# Mutating a nanobody against an RNase H type-1 domain

The target is an RNase H type-1 domain-containing protein from Acer saccharum.

Target sequence: MEDEQASEFQWKLHVDGSSNTHGSGAGIVITTPEGDAVECAMRFDFKATNNQAEYEALLAGLRVCIALGADELEIYSDSQVVVNQVLDEYQAREEHTIAYLDIAKRLLRKFKMYKIR

Starting nanobody, numbered sequentially: QVQLVESGGGLVQAGDSLRLSCAASGLTLSDYYNGWFRQAPGREREFVASILRNGTPLYGTDSVKGRFAISRDNAKNTMYLQMNSLKPEDTAVYYCAAIDVDSDDPVEKYWGQGTQVTVSS

Co-folded model of the target and the binder:
């Protein structure tokens, strides 16, 4: 018999969007099934809100995961707003947030299975 | 129709530099997720670098970080990978890719045929 559920997710994505006195940016860590880490970082040339930075990190991370062929992905975000909007538990009301969420949902549909916390 | 053509590979010695080019036709690179990947015999395809629509580069964390630089010339519809301080472990076939990750359609991937980079010690 196959496992009762997908075993532990083979790919992990950690995103961390931040805005501080030194600027705004995002960090992305992708863990492959072999345990290797792919680390990506970006800095914005403008002051981003924390929500905006977190969405930018999420989108960039998802695109890299898709390009690498990830199919079962566990996603970790410190932003409960982003997590709950992706889970359809919070409604996005700002135009830019609605656009981010639409893109995120389109990217998430490319995976066979995902979990976001 | 859609065509990605890599060039610039070859046989070099450790410490040398190479510049790879990826000329695209049939699509506009900046409309796609695009980047460089490599594959050595017996190994899985490895992410090297990508460039976002706004020109922001993303790099893998392995030994290529700090040694490689990705860029894109939108007017020429061409993507580049500058590789410095090459090491024997950089030996691989290098592929450029344009990947439609943002549409509602299933993911479509366009790959070049690859260019061999061989770094001797």
């Amino acid at each position: 018999m196959e496992d009762e559920q997908a075993s532990e997710f083979q790919w992990k994505l950690h995103v961390d969007g931040s805005s501080n006195t030194h600027g705004s940016g995002a960090g992305i860590v992708i863990t492959t099934p072999e345990g290797d880490a792919v680390e990506c970082a970006m800095r914005f040339d403008f002051k981003a809100t924390n929500n905006q930075a977190e969405y930018e990190a999420l989108l960039a991370g998802l695109r890299v995961c898709i390009a690498l062929g990830a199919d079962e992905l566990e996603i970790y975000s410190d932003s409960q707003v982003v997590v709950n909007q992706v889970l359809d538990e919070y409604q996005a009301r700002e135009e830019h947030t609605i656009a981010y969420l639409d893109i995120a949902k389109r990217l998430l549909r490319k995976f066979k299975m995902y979990k976001i916390r | 129709q859609v065509q990605l053509v890599e060039s610039g590979g070859g046989l070099v010695q450790a410490g040398d530099s190479l510049r790879l080019s990826c000329a695209a036709s049939g699509l506009t690179l900046s409309d796609y997720y695009n980047g460089w990947f490599r594959q050595a015999p017996g190994r899985e395809r490895e992410f090297v670098a990508s460039i976002l629509r706004n020109g922001t580069p993303l790099y893998g964390t392995d030994s290529v970080k700090g040694r490689f630089a990705i860029s894109r010339d939108n007017a020429k519809n061409t993507m580049y990978l500058q590789m410095n301080s090459l090491k024997p472990e950089d030996t691989a076939v290098y592929y450029c890719a344009a990947i439609d990750v943002d549409s509602d359609d299933p993911v479509e991937k366009y790959w070049g045929q690859g260019t061999q980079v061989t770094v001797s010690s």

Every structure and every effect on binding here is a computer prediction, not a measurement.

## Trial 1: Tyr33 to Ser, Leu58 to Phe

Q: The binder's Tyr33, in CDR1, rests on target Arg63 and Ala67, and its Leu58, in CDR2, on target Cys40 and Met42. Do Ser33 and Phe58 make it stickier?

A: No, it is predicted to be far less sticky, so the starting design remains the current lead. No reliable pose emerges to explain why.

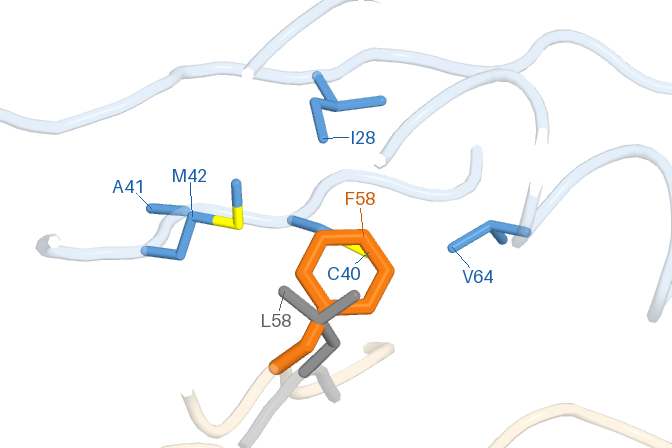
Leu58 to Phe, with the old side chain gray, the new one orange, and target residues including Cys40 and Met42 blue. Here and below, any dashes link polar atoms that lie close in one sampled model; the text goes by what most predictions agree on, which may be fewer bonds.

## Trial 2: Tyr33 to Phe, Thr56 to Ser

Q: Binder Tyr33 meets target Arg63 and Ala67, while Thr56, in CDR2, grazes target Met42. Are Phe33 and Ser56 an improvement?

A: Yes, a predicted improvement, and this becomes the current lead. The pose shifts, Phe33 settles on target Val64 and Ala67, and binder Leu58 gains target Val38 and Val64. A ring without its hydroxyl may suit this nonpolar patch, though Ser56, lightly brushing a target strand, could also contribute.

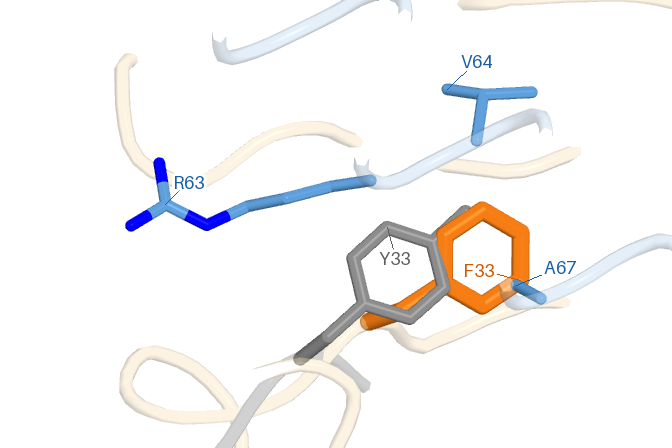
Tyr33 to Phe beside target Arg63, Val64 and Ala67.

## Trial 3: Val101 to Thr, Asp104 to Tyr

Q: In CDR3, Val101 lies against target Arg63, Ile66 and Ala67, and Asp104 makes a backbone hydrogen bond to target Lys110. Does binding get worse or better with Thr101 and Tyr104?

A: Most likely neither, by prediction, so the current lead stays. Thr101 keeps target Arg63 and Ile66, perhaps because it is shaped like valine. Tyr104 leans on target Arg106 and hydrogen-bonds to target Asp102.

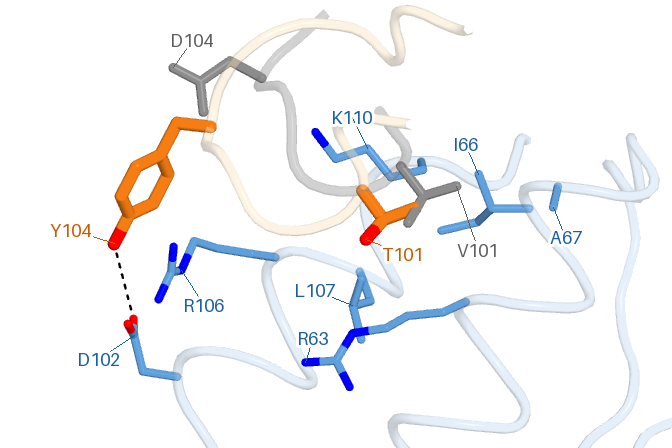
Val101 to Thr and Asp104 to Tyr near target Arg63, Ile66, Asp102 and Arg106.

## Trial 4: Val101 to Glu, Ser103 to Tyr

Q: Binder Val101 touches the target's Arg63 helix, and Ser103 makes a backbone hydrogen bond to target Lys110. Do Glu101 and Tyr103 make the binder stickier?

A: No, it is modelled as less sticky. Glu101 forms a salt bridge with target Arg63 and Tyr103 hydrogen-bonds to target Arg106, but the pose moves. Lost packing on target Val38 may outweigh those polar gains.

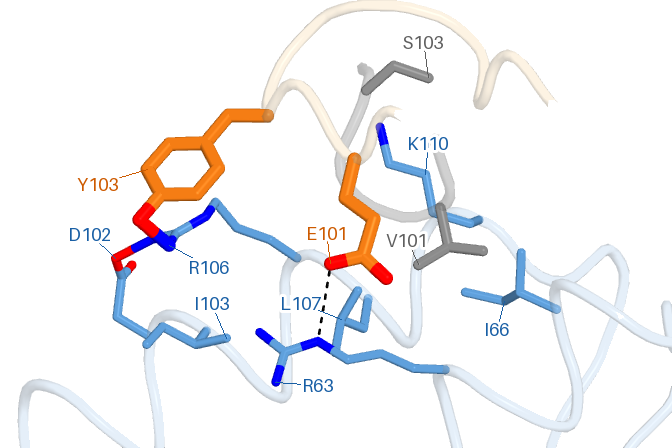
Val101 to Glu and Ser103 to Tyr near target Arg63, Arg106 and Lys110.

## Trial 5: Val101 to Phe, Asp104 to Val

Q: Binder Val101 covers target Arg63, Ile66 and Ala67, and binder Asp104 bonds to target Lys110. Do Phe101 and Val104 improve on the current lead?

A: No, the prediction is a step backward. Phe101 reaches target Leu107, Val104 finds no lasting partner, and binder Phe33 leaves target Val64 and Ala67. The added ring may push the binder off that patch.

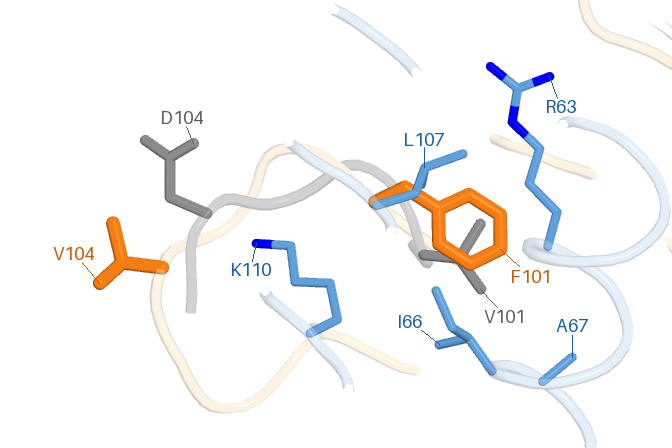
Val101 to Phe and Asp104 to Val near target Arg63, Ile66 and Leu107.

## Trial 6: Phe33 to Met, Arg53 to Leu

Q: Binder Phe33 sits on target Val64 and Ala67, while Arg53, in CDR2, makes no consistent contact. Is binding worse or better with Met33 and Leu53?

A: Worse, the prediction suggests. In an altered pose, Met33 trades target Ala67 for Arg63, which Leu53 only skims. Flexible methionine may fit this surface less well than a flat ring.

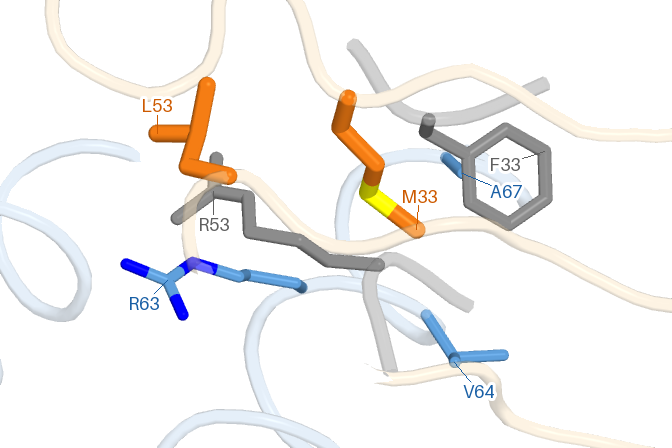
Phe33 to Met and Arg53 to Leu with target Arg63, Val64 and Ala67.

## Trial 7: Phe33 to Asn, Asp104 to Leu

Q: Binder Phe33 contacts target Val64 and Ala67, and binder Asp104 bonds to target Lys110. Do Asn33 and Leu104 give a stickier binder?

A: No, it is predicted to be far less sticky, and has no dependable pose. As in trial 1, a small polar residue replaces the ring at binder position 33, which makes that loss a plausible cause.

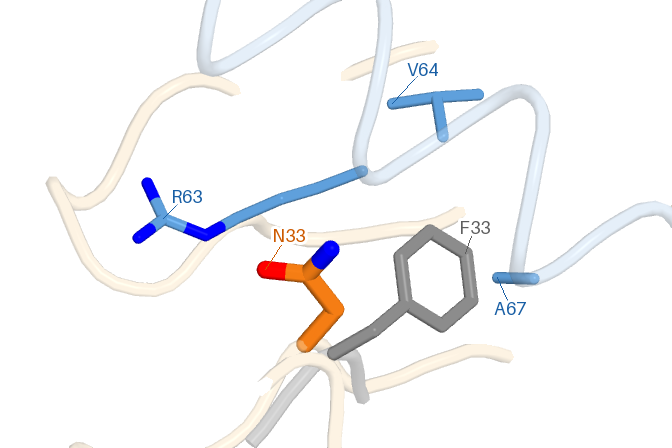
Phe33 to Asn, overlaid on the earlier design's pose, with target Val64 and Ala67.

## Trial 8: Ser56 to Ile, Ser103 to Asp

Q: Binder Ser56 skims the target strand from Cys40 to Arg43, and binder Ser103 has its backbone bond to target Lys110. Are Ile56 and Asp103 an improvement?

A: No, a computed step backward. Asp103 keeps the bond, but Ile56 lands on target Phe44 and Asp45, and binder Leu58 loses target Val38 and Val64. The bulkier isoleucine may displace the binder.

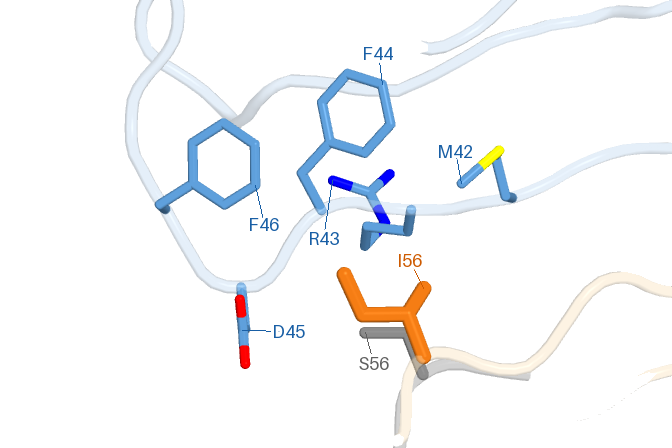
Ser56 to Ile near target Phe44 and Asp45, with the old binder overlaid on the new pose.

## Trial 9: Tyr59 to Asp, Asp102 to Trp

Q: Tyr59, in CDR2, brushes target Val38 and Glu39, while Asp102, in CDR3, forms a salt bridge with target Arg63. Does binding get worse or better with Asp59 and Trp102?

A: Worse, according to the prediction. Asp59 stays in faint contact, and Trp102 lies against target Arg63. Packing probably cannot replace the attraction of opposite charges.

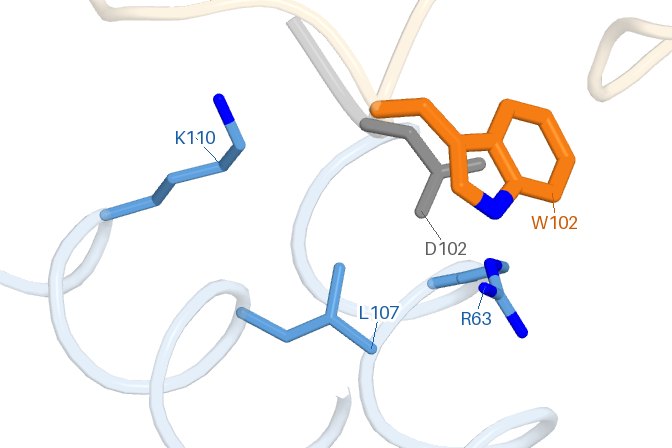
Asp102 to Trp near target Arg63, Leu107 and Lys110.

## Trial 10: Arg53 to Gln, Asp102 to Trp

Q: Binder Arg53 has no regular target partner, whereas binder Asp102 pairs with target Arg63. Do Gln53 and Trp102 make the binder stickier?

A: No, it is expected to be less sticky. Gln53 remains unengaged, and Trp102 again rests on target Arg63. The repeated setback points toward the lost salt bridge.

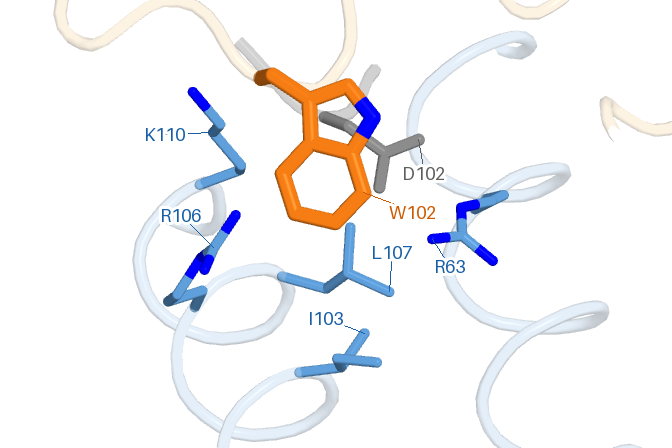
Asp102 to Trp with target Arg63, Arg106 and Leu107.

## Trial 11: Ser56 to Tyr, Val101 to Ile

Q: Binder Ser56 grazes the target strand, and binder Val101 meets target Arg63, Ile66 and Ala67. Do Tyr56 and Ile101 improve on the current lead?

A: No, predicted binding slips backward. Ile101 keeps the same partners, while Tyr56 makes no lasting contact. Tyrosine may be too large here, but the contacts explain little.

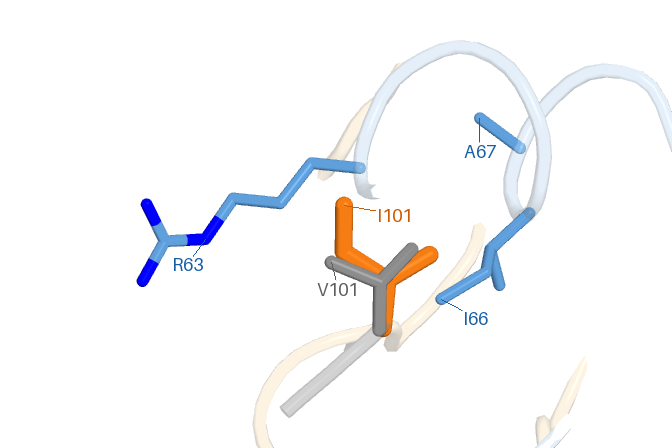
Val101 to Ile beside target Arg63, Ile66 and Ala67.

## Trial 12: Pro57 to Thr, Asp102 to Asn

Q: Pro57, in CDR2, just reaches target Cys40, and binder Asp102 pairs with target Arg63. Is binding worse or better with Thr57 and Asn102?

A: Far worse, by prediction. Thr57 holds no contact, and Asn102 merely brushes target Arg63, Arg106 and Leu107. Asparagine keeps aspartate's size without its charge, suggesting that charge matters, though losing proline's stiffness could also hurt.

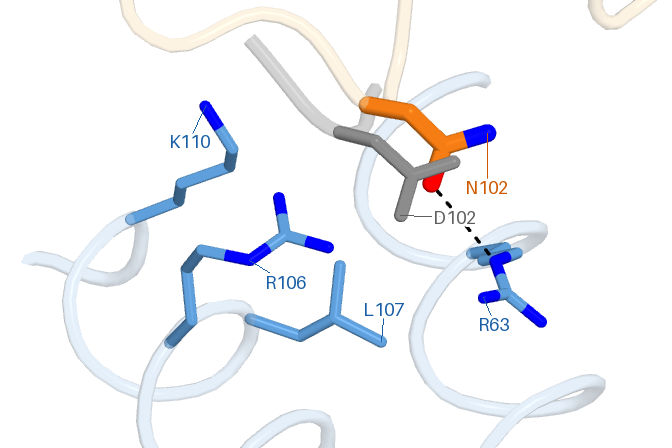
Asp102 to Asn near target Arg63, Arg106 and Leu107.

## Trial 13: Ser56 to Val, Asp102 to Leu

Q: Binder Ser56 lightly meets the target strand, and binder Asp102 bridges to target Arg63. Do Val56 and Leu102 make the binder stickier?

A: No, less sticky in the model. The binder shifts, placing Val56 on target Phe44 and Leu102 on target Arg106 and Leu107. These contacts apparently do not make up for the missing salt bridge.

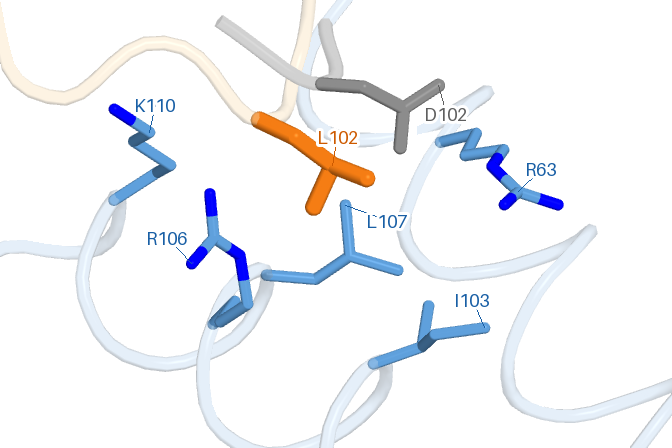
Asp102 to Leu near target Arg63, Arg106 and Leu107.

## Trial 14: Leu52 to Met, Asn54 to Gly

Q: In CDR2, Leu52 presses against target Met42, which Asn54 only grazes. Are Met52 and Gly54 an improvement?

A: Yes, a predicted improvement, and this becomes the current lead. Met52 spans target Met42 and Val64, while binder Ser56 and Lys65 gain hydrogen bonds to the backbone of target Ala41 and Ala37, respectively. Methionine's reach may link strand and helix, and Gly54, without a stable contact itself, may let the loop settle.

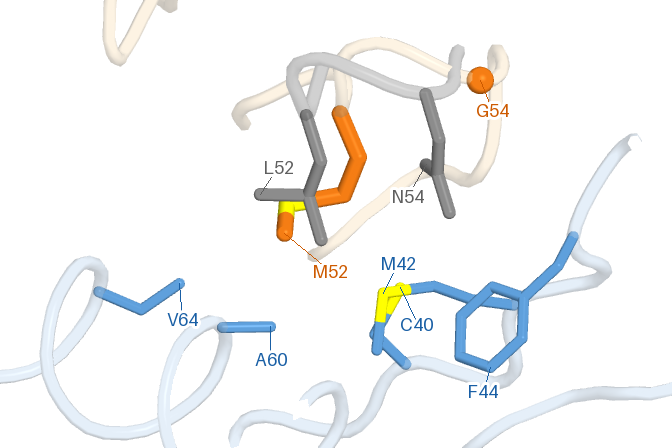
Leu52 to Met and Asn54 to Gly near target Cys40, Met42 and Val64.

## Trial 15: Ser56 to Tyr, Tyr59 to Leu

Q: Binder Ser56 now bonds to target Ala41 and rests on Met42, while binder Tyr59 skims target Ala37 and Val38. Does binding get worse or better with Tyr56 and Leu59?

A: Worse, the prediction says. Tyr56 and Leu59 hydrogen-bond to the backbone of target Arg43 and Glu39, respectively, but the bonds to target Ala41 and Ala37 vanish. The contacts do not show why this trade loses.

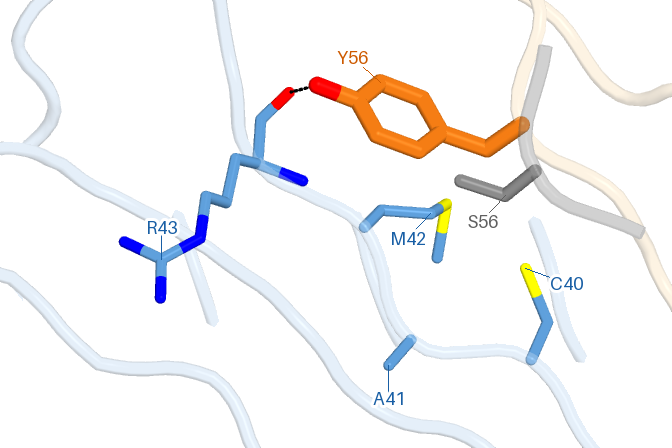
Ser56 to Tyr beside target Ala41, Met42 and Arg43.

## Trial 16: Ser56 to Ile, Ser103 to Trp

Q: Binder Ser56 hydrogen-bonds to target Ala41, and binder Ser103 to target Lys110. Do Ile56 and Trp103 give a stickier binder?

A: No, it is computed to be far less sticky. Trp103 keeps the backbone bond, but Ile56 lies on target Met42, Phe44 and Phe46, and binder Met52 loses both partners as the pose moves. Swapping serine's hydroxyl for bulk probably unseats CDR2.

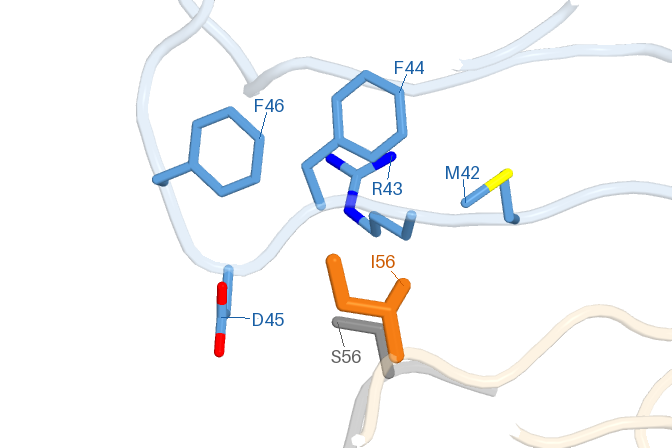
Ser56 to Ile near target Met42, Phe44 and Phe46, with the old binder overlaid on the new pose.

## Trial 17: Ser56 to Arg, Pro57 to Ala

Q: Binder Ser56 holds target Ala41 and Met42, and binder Pro57 brushes target Glu39 and Cys40. Are Arg56 and Ala57 an improvement?

A: No, a large predicted step backward. Arg56 forms a salt bridge with target Glu56, but the binder shifts, its Met52 leaving target Val64 and its Leu58 leaving target Val38. The new charge pair seems not to repay the lost packing and hydrogen bond.

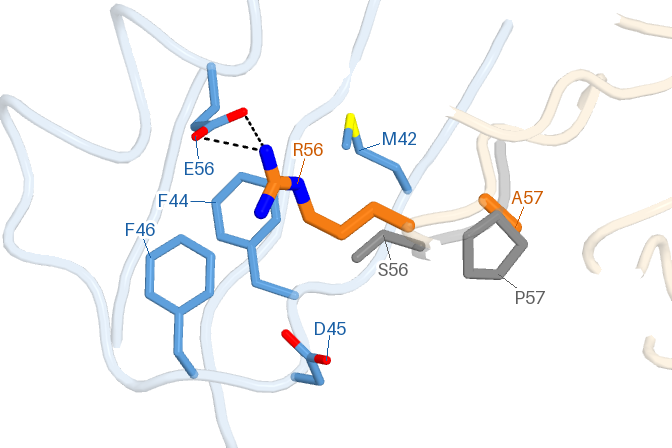
Ser56 to Arg and Pro57 to Ala near target Met42, Phe46 and Glu56, with the old binder overlaid on the new pose.

## The final design

The best design comes from trial 14 and carries Tyr33 to Phe, Leu52 to Met, Asn54 to Gly and Thr56 to Ser. It is predicted to bind far better than the start, with a confidently modelled interface.

Final sequence: QVQLVESGGGLVQAGDSLRLSCAASGLTLSDYFNGWFRQAPGREREFVASIMRGGSPLYGTDSVKGRFAISRDNAKNTMYLQMNSLKPEDTAVYYCAAIDVDSDDPVEKYWGQGTQVTVSS

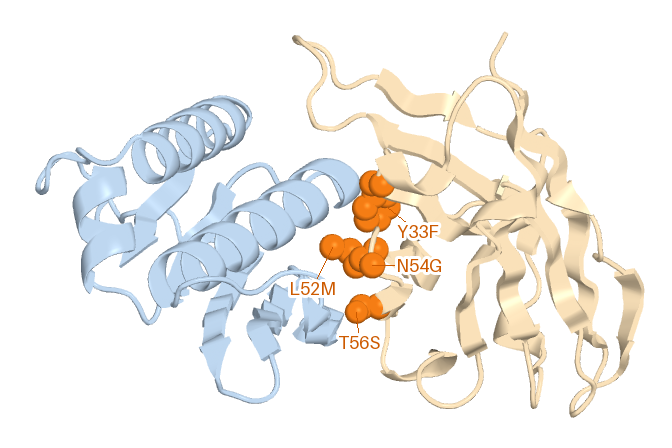
The final complex, with the target pale blue, the binder pale orange and the mutated side chains as orange spheres.

## What this target wants

The predictions favor nonpolar side chains across the target's helix at Val64, Ala67 and Leu68 and its strand at Val38, Cys40 and Met42. The binder supplies Phe33, Met52, Leu58, Ile99 and Val101, helped by framework Phe37 and Phe47. Around this core, they favor a small hydrogen-bonding serine at binder position 56 for target Ala41, and a negative aspartate at binder position 102 for target Arg63.

They disfavor removing the binder's ring at 33, dropping its charge at 102, and enlarging its side chains at 56 or 101. Because mutations come in pairs, each preference is an inference. Overall, the predictions favor new contacts that leave the nonpolar core and its polar anchors in place.